Q: The target is a DUF4314 domain-containing protein from Spirochaetota: MDYECDSTLAELKKRFPAGALVELVKMEDGDSPPMGAKGEVLHVDALGTVHVLWETGSTLGIIPSVDEIRLVSEAQGGGNG

The starting nanobody is: QVQLQESGGGLVQSGGSLRLSCAASRNDVRIYRMGWYRQAPGNQRELVASIYLDGFASYVDSVKGRFTISRDIAENTVYLQMNSLNPEDTAVYYCKGSVVENGKRRSYWGKGTQVTVSS

The predicted pose of the binder on its target:
């Protein structure tokens, strides 16, 4: 994808606004919360780090190029499709 | 390769202060997170404080209000101001720098600096 630097940061901020609830999917770091840990997004900084307050008390941030989180969905309703 | 060098350790009386410094051997590598860990004899190394490039800092509860972490981004240097020291703060303090290399997180560690707090 060409021309993504600014749009990628804007997309991260849109996906992960402050207060968003997330779940840790992948992080290879000795300080990592356990996989599956829940957290609340604090902010996305200018370098694209997604800062999270994890349920463990950790504030270790997400580097999107190497780590993975997903938004915690509200209950899935039946579709009206 | 990045090398980290701590300085500022020493012997201090209880209630005293010390300022630790840790400089990276290079300033052309983006170190997205720098931090201080400590290890007392017979114990595991524990995180003390960490700081990101944007200045976002975190502390372990036992040092909140007493220690302050800061960094000089241009010099790839991190500092730890330690006030109101007590004997339980005695440890070797290690600097850690975290980078992304080849699509992976990688950490570099300093050799450590001894902090000894007497009576």

The structures and binding outcomes discussed here are predictions, with no affinity measurements behind them.

Numbering sequentially along each chain, what does V29I do in the binder's CDR1?

A: Predicted affinity is essentially unchanged, so the parent sequence keeps Val29. Neither valine nor isoleucine makes lasting contact with the target here.

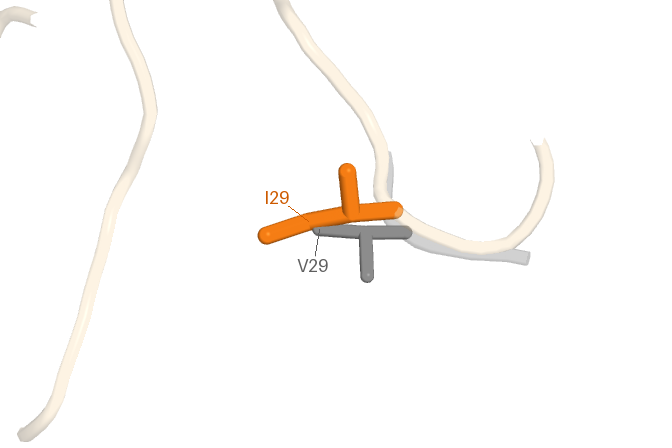
V29I is shown with the old side chain gray and the new one orange; target residues, blue in the close-ups, are too distant to appear. These views use one predicted model apiece and draw its polar contacts as dashes; the text counts only contacts that most of the models share.

Q: What about L53W in CDR2?

A: It is predicted to weaken binding, and Leu53 stays. Both side chains rest against the target's Leu47, so the bulkier ring gains no new partner. The contacts alone do not explain the loss.

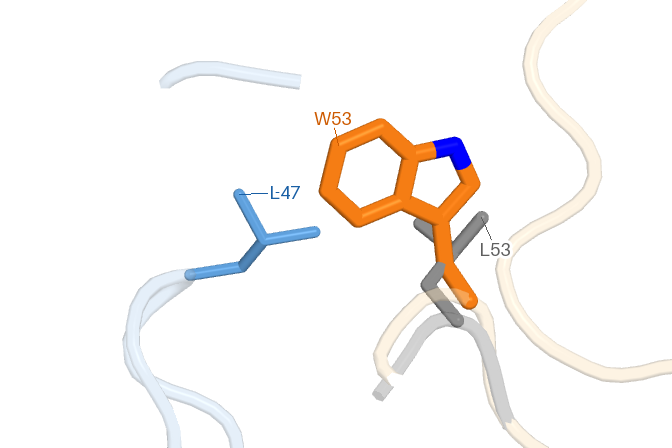
L53W is shown beside target Leu47.

Q: How does R33K in CDR1 fare?

A: Predicted affinity is far lower, so Arg33 is retained. The arginine forms a salt bridge with target Asp31 and lies against target Leu60, while the lysine variant cannot be placed reliably on the target. Positive charge alone seems insufficient; arginine's reach and flat guanidinium group may matter.

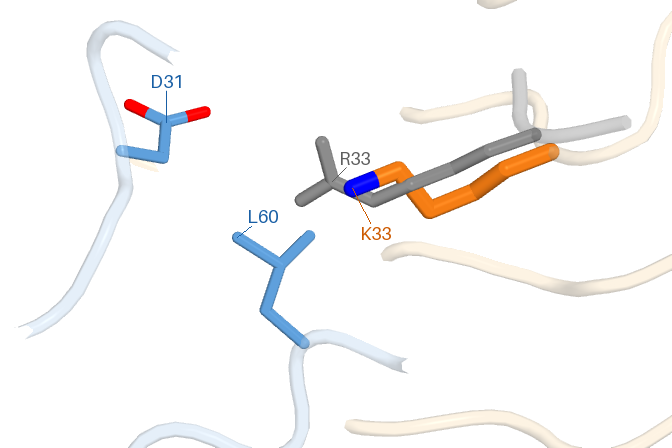
R33K is shown with target Asp31 and Leu60.

Q: The next step pairs D54H with F56L, both in CDR2. What happens?

A: The pair is predicted to weaken binding greatly and is dropped. In the parent sequence, Asp54 sits against the like-charged target Asp45, and Phe56 covers target Leu42, His43, His51 and Thr59. The variant has no dependable bound model. Losing the broad aromatic surface could be costly, but either substitution may be responsible.

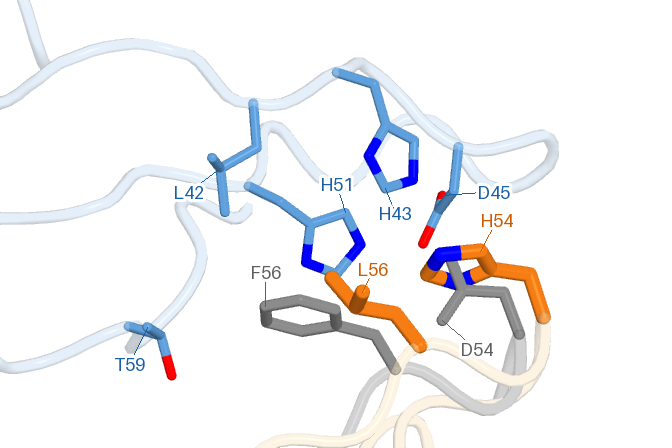
D54H and F56L are shown with target Leu42, His43, Asp45, His51 and Thr59.

Q: And Y32W in CDR1 with R105S in CDR3?

A: Predicted affinity falls sharply, and neither is kept. The binder's Tyr32 touches target Ile63. Its Arg105 does much more, forming salt bridges with target Asp29 and Asp67, lying against Met27 and hydrogen bonding to the Gly61 backbone. A short, neutral serine probably cannot replace that network, though the variant's placement is uncertain and Trp32 may contribute.

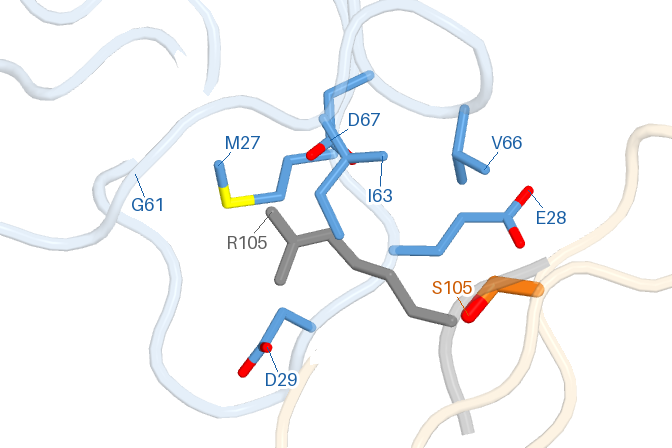
R105S is shown among target residues including Met27, Asp29, Gly61 and Asp67.

Q: What do Y32R and F56K do together?

A: They lower predicted affinity, leaving the parent sequence in place. Arg32 still touches target Ile63 and adds hydrogen bonds to target Thr49 and the Leu47 backbone. However, Lys56 keeps only target His43 from the phenylalanine's partners, and binder Tyr52 loses contact with target Thr49. The lost packing may outweigh the new hydrogen bonds.

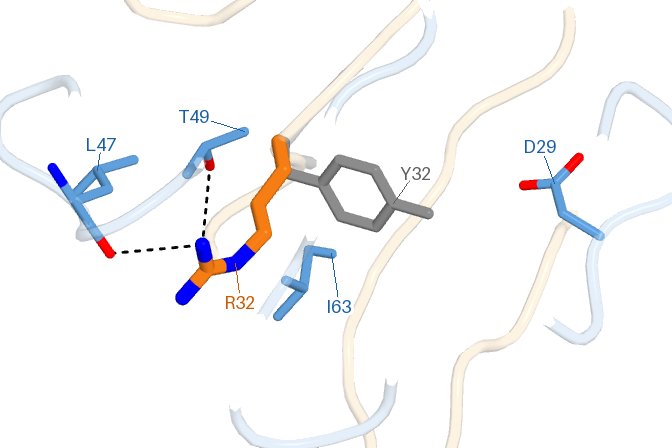
Y32R is shown with target Asp29, Leu47, Thr49 and Ile63.

Q: What about Y52S in CDR2 with R105T?

A: This step is predicted to weaken binding severely and is discarded. Binder Tyr52 normally lies against target Thr49 and His51 and hydrogen bonds to the Gly61 backbone. Both substitutions therefore shorten side chains that reach the same target glycine, which may explain why no reliable complex emerges. Their effects cannot be separated here.

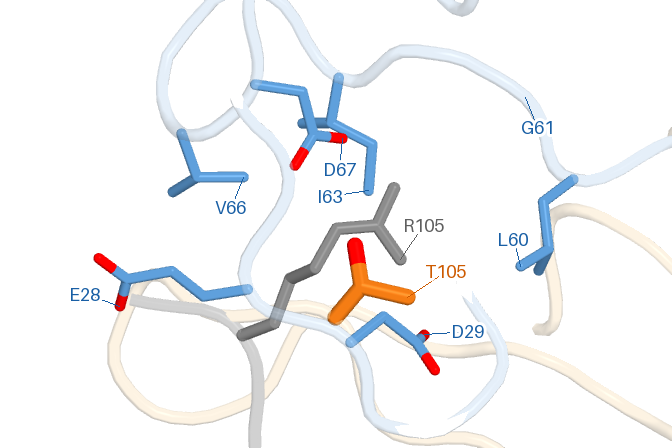
R105T is shown among target residues including Asp29, Gly61 and Asp67.

Q: And R105Y by itself?

A: Predicted affinity is much lower, so Arg105 stays. The variant has no convincing bound arrangement, and this time the loss belongs to position 105 alone. Tyrosine is large and can hydrogen bond, but it cannot form salt bridges with target Asp29 and Asp67, suggesting that this acidic patch needs a positive partner.

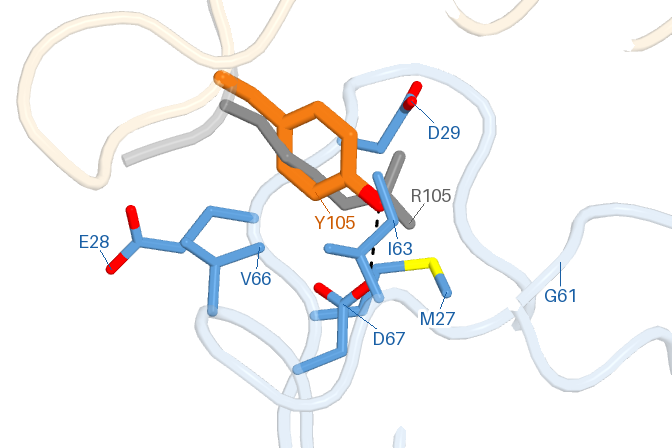
R105Y is shown among target residues including Met27, Asp29 and Asp67.

Q: What does D54T do?

A: It is predicted to strengthen binding and joins the parent sequence. Binder Asp54 places a negative charge beside target Asp45. Thr54 instead hydrogen bonds to that aspartate, stays packed against it and also touches target Leu47. The gain plausibly combines relief from repulsion with a small side chain that offers both a hydroxyl and a methyl group.

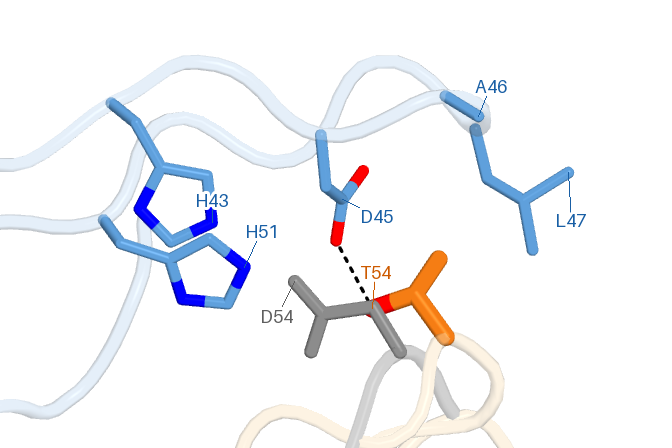
D54T is shown with target His43, Asp45, Ala46, Leu47 and His51.

Q: How about R30P in CDR1 with K96S in CDR3?

A: Predicted affinity is higher, and both are carried forward with Thr54. Binder Arg30 only grazes target Leu47, whereas Lys96 forms salt bridges with target Asp29 and Asp31. Neither Pro30 nor Ser96 keeps a persistent target contact, so the contacts do not explain the gain. Proline might stiffen CDR1, but neither substitution can be credited individually.

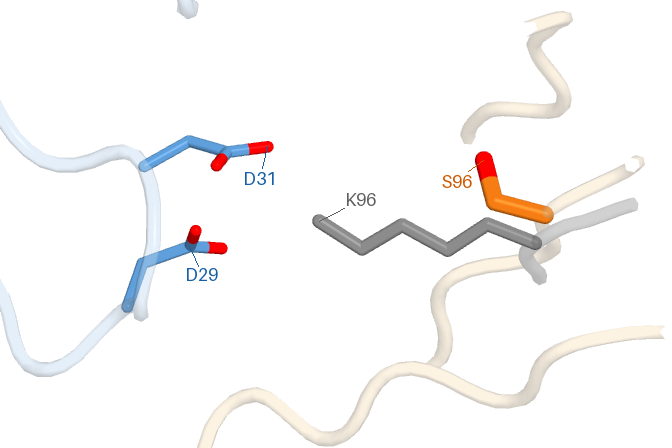
K96S is shown with target Asp29 and Asp31.

Q: On that parent sequence, what do Y52T and R105L do?

A: They are predicted to weaken binding greatly and are not adopted. No trustworthy binding geometry emerges. Leucine has no charge to offer target Asp29 and Asp67, and threonine probably cannot span target Thr49, His51 and Gly61 as tyrosine does. Either loss could contribute.

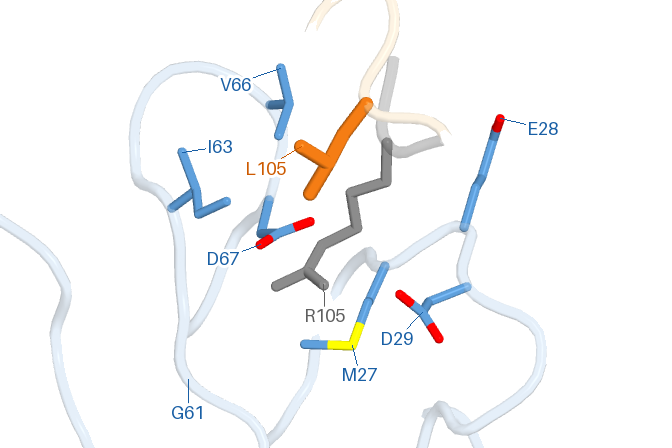
R105L is overlaid on the earlier design's pose, near target Met27, Asp29, Gly61 and Asp67.

Q: What happens with Y52Q alone?

A: Predicted affinity drops steeply, and Tyr52 remains. The variant cannot be positioned with confidence, even though glutamine can make hydrogen bonds. This suggests that the tyrosine ring matters, both for covering target Thr49 and His51 and for holding a hydroxyl near the target's Gly61 backbone.

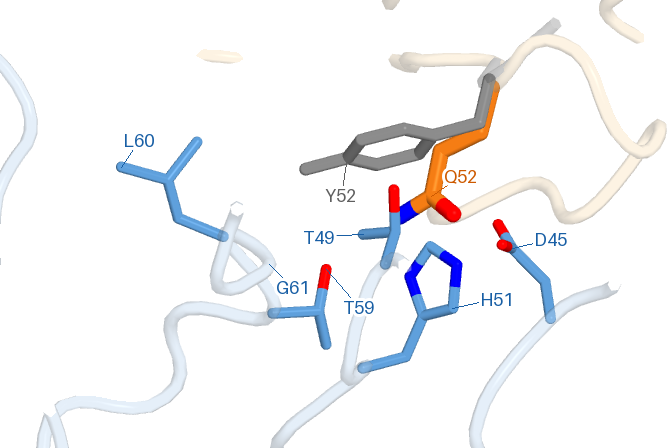
Y52Q is overlaid on the earlier design's pose, near target Thr49, His51 and Gly61.

Q: And V29I combined with T54D?

A: Predicted affinity is lower, so the parent sequence stands. Binder position 29 still has no stable contact. Asp54 gains a hydrogen bond to target His43, but loses the one to Asp45 and the contact with Leu47, and brings like charges together again. Since V29I alone makes little difference in the starting design, T54D is the likelier cause.

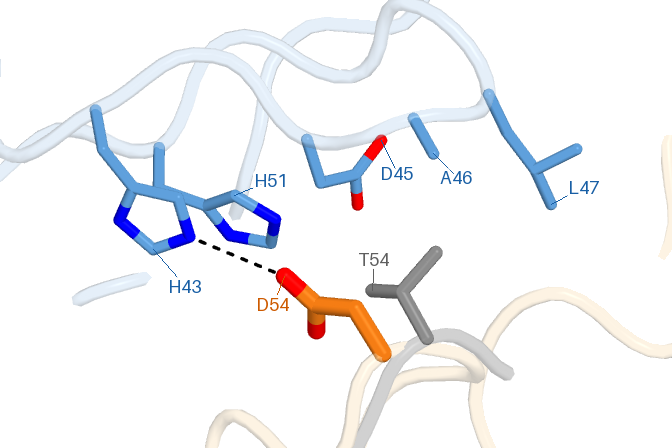
T54D is shown with target His43, Asp45, Ala46, Leu47 and His51.

Q: What about T54R with S58N, also in CDR2?

A: Together they are predicted to weaken binding sharply, and neither is retained. In the parent sequence, Thr54 hydrogen bonds to target Asp45, while Ser58 touches and hydrogen bonds to target Thr59. Arginine might seem a natural partner for an aspartate, yet the variant has no reliable bound structure. Its bulk may be a problem, or Asn58 may be.

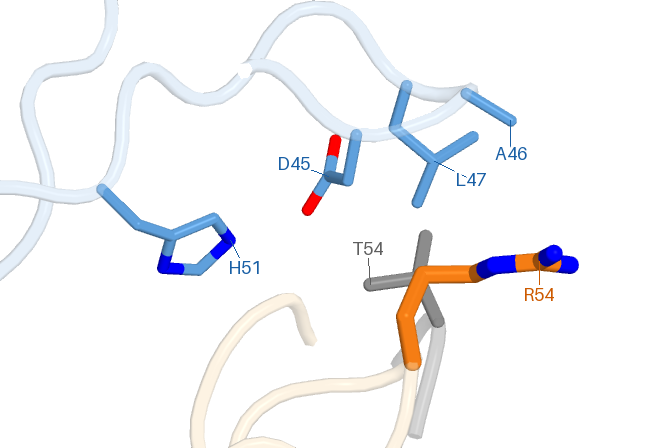
T54R is shown with target Asp45, Ala46, Leu47 and His51.

Q: How does T54E compare with the parent sequence?

A: Its predicted affinity is lower, so Thr54 stays. Glu54 touches target Asp45 and Ala46, but lacks threonine's hydrogen bond and its contact with target Leu47. As with aspartate, a negative charge beside target Asp45 is probably unfavorable.

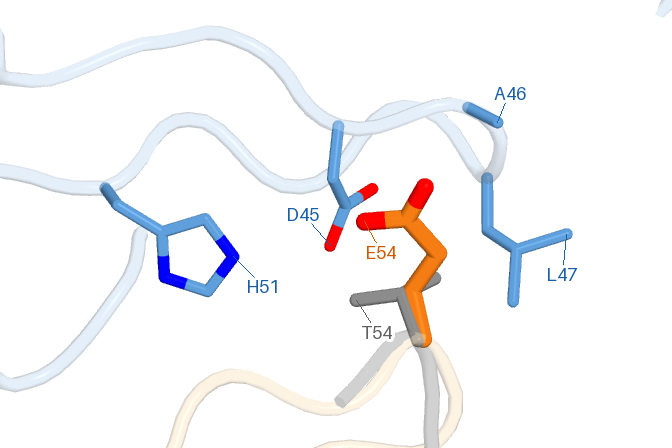
T54E is shown with target Asp45, Ala46, Leu47 and His51.

Q: What if Y52Q and T54R are combined?

A: Predicted affinity is far lower, and the pair is set aside. The parent sequence uses these positions to hydrogen bond to target Gly61 and Asp45, while the variant's placement is unresolved. Y52Q causes a large loss by itself, so this step says little about Arg54.

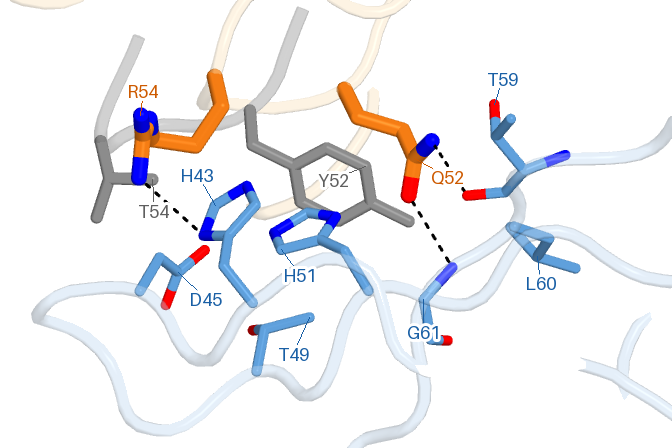
Y52Q and T54R are shown among target residues including Asp45, Thr49, His51 and Gly61.

Q: And T54H?

A: It is predicted to weaken binding greatly, so Thr54 is kept. His54 still touches target Asp45, but the hydrogen bond and the contact with target Leu47 are gone. Avoiding negative charge therefore seems insufficient; the size and hydrogen-bonding geometry of the side chain probably matter too.

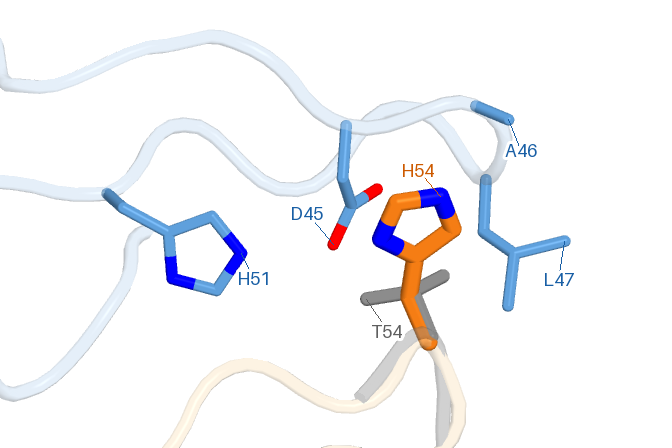
T54H is shown with target Asp45, Ala46, Leu47 and His51.

Q: Which design comes out best overall?

A: The one carrying R30P, D54T and K96S. Its predicted affinity is far higher than the starting nanobody's, and its interface is modelled with moderate confidence. Its sequence is: QVQLQESGGGLVQSGGSLRLSCAASRNDVPIYRMGWYRQAPGNQRELVASIYLTGFASYVDSVKGRFTISRDIAENTVYLQMNSLNPEDTAVYYCSGSVVENGKRRSYWGKGTQVTVSS

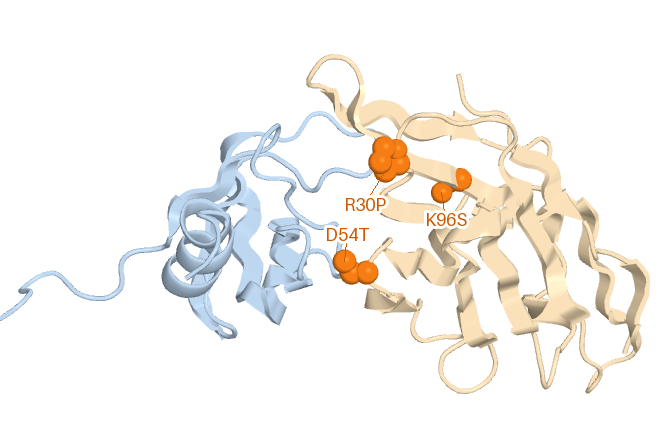
The final complex is shown with the target pale blue, the binder pale orange and the substituted side chains as orange spheres.

Q: What does this target want from a binder?

A: The predictions favor arginine at binder position 105, facing target Asp29 and Asp67, and tyrosine at 52, covering target Thr49 and His51, with both hydrogen bonding to the target's Gly61 backbone. They also favor arginine over lysine at 33, although in the final model it keeps only its contact with target Leu60. At 54, they prefer the small, neutral threonine, which hydrogen bonds to target Asp45 and touches Leu47.

Around these, leucine is preferred to tryptophan at 53, and Phe56 appears worth keeping, though that evidence comes only from paired substitutions. Binder Tyr32 and Val100 lie against target Ile63, while framework Tyr37 and CDR2 Ser58 hydrogen bond to target Asp31 and Thr59, respectively. Pro30 and Ser96 are favored as a pair, so not every salt bridge needs preserving. The predictions argue against an acid or histidine at 54, against removing the ring at 52, and against giving up the positive charge at 105.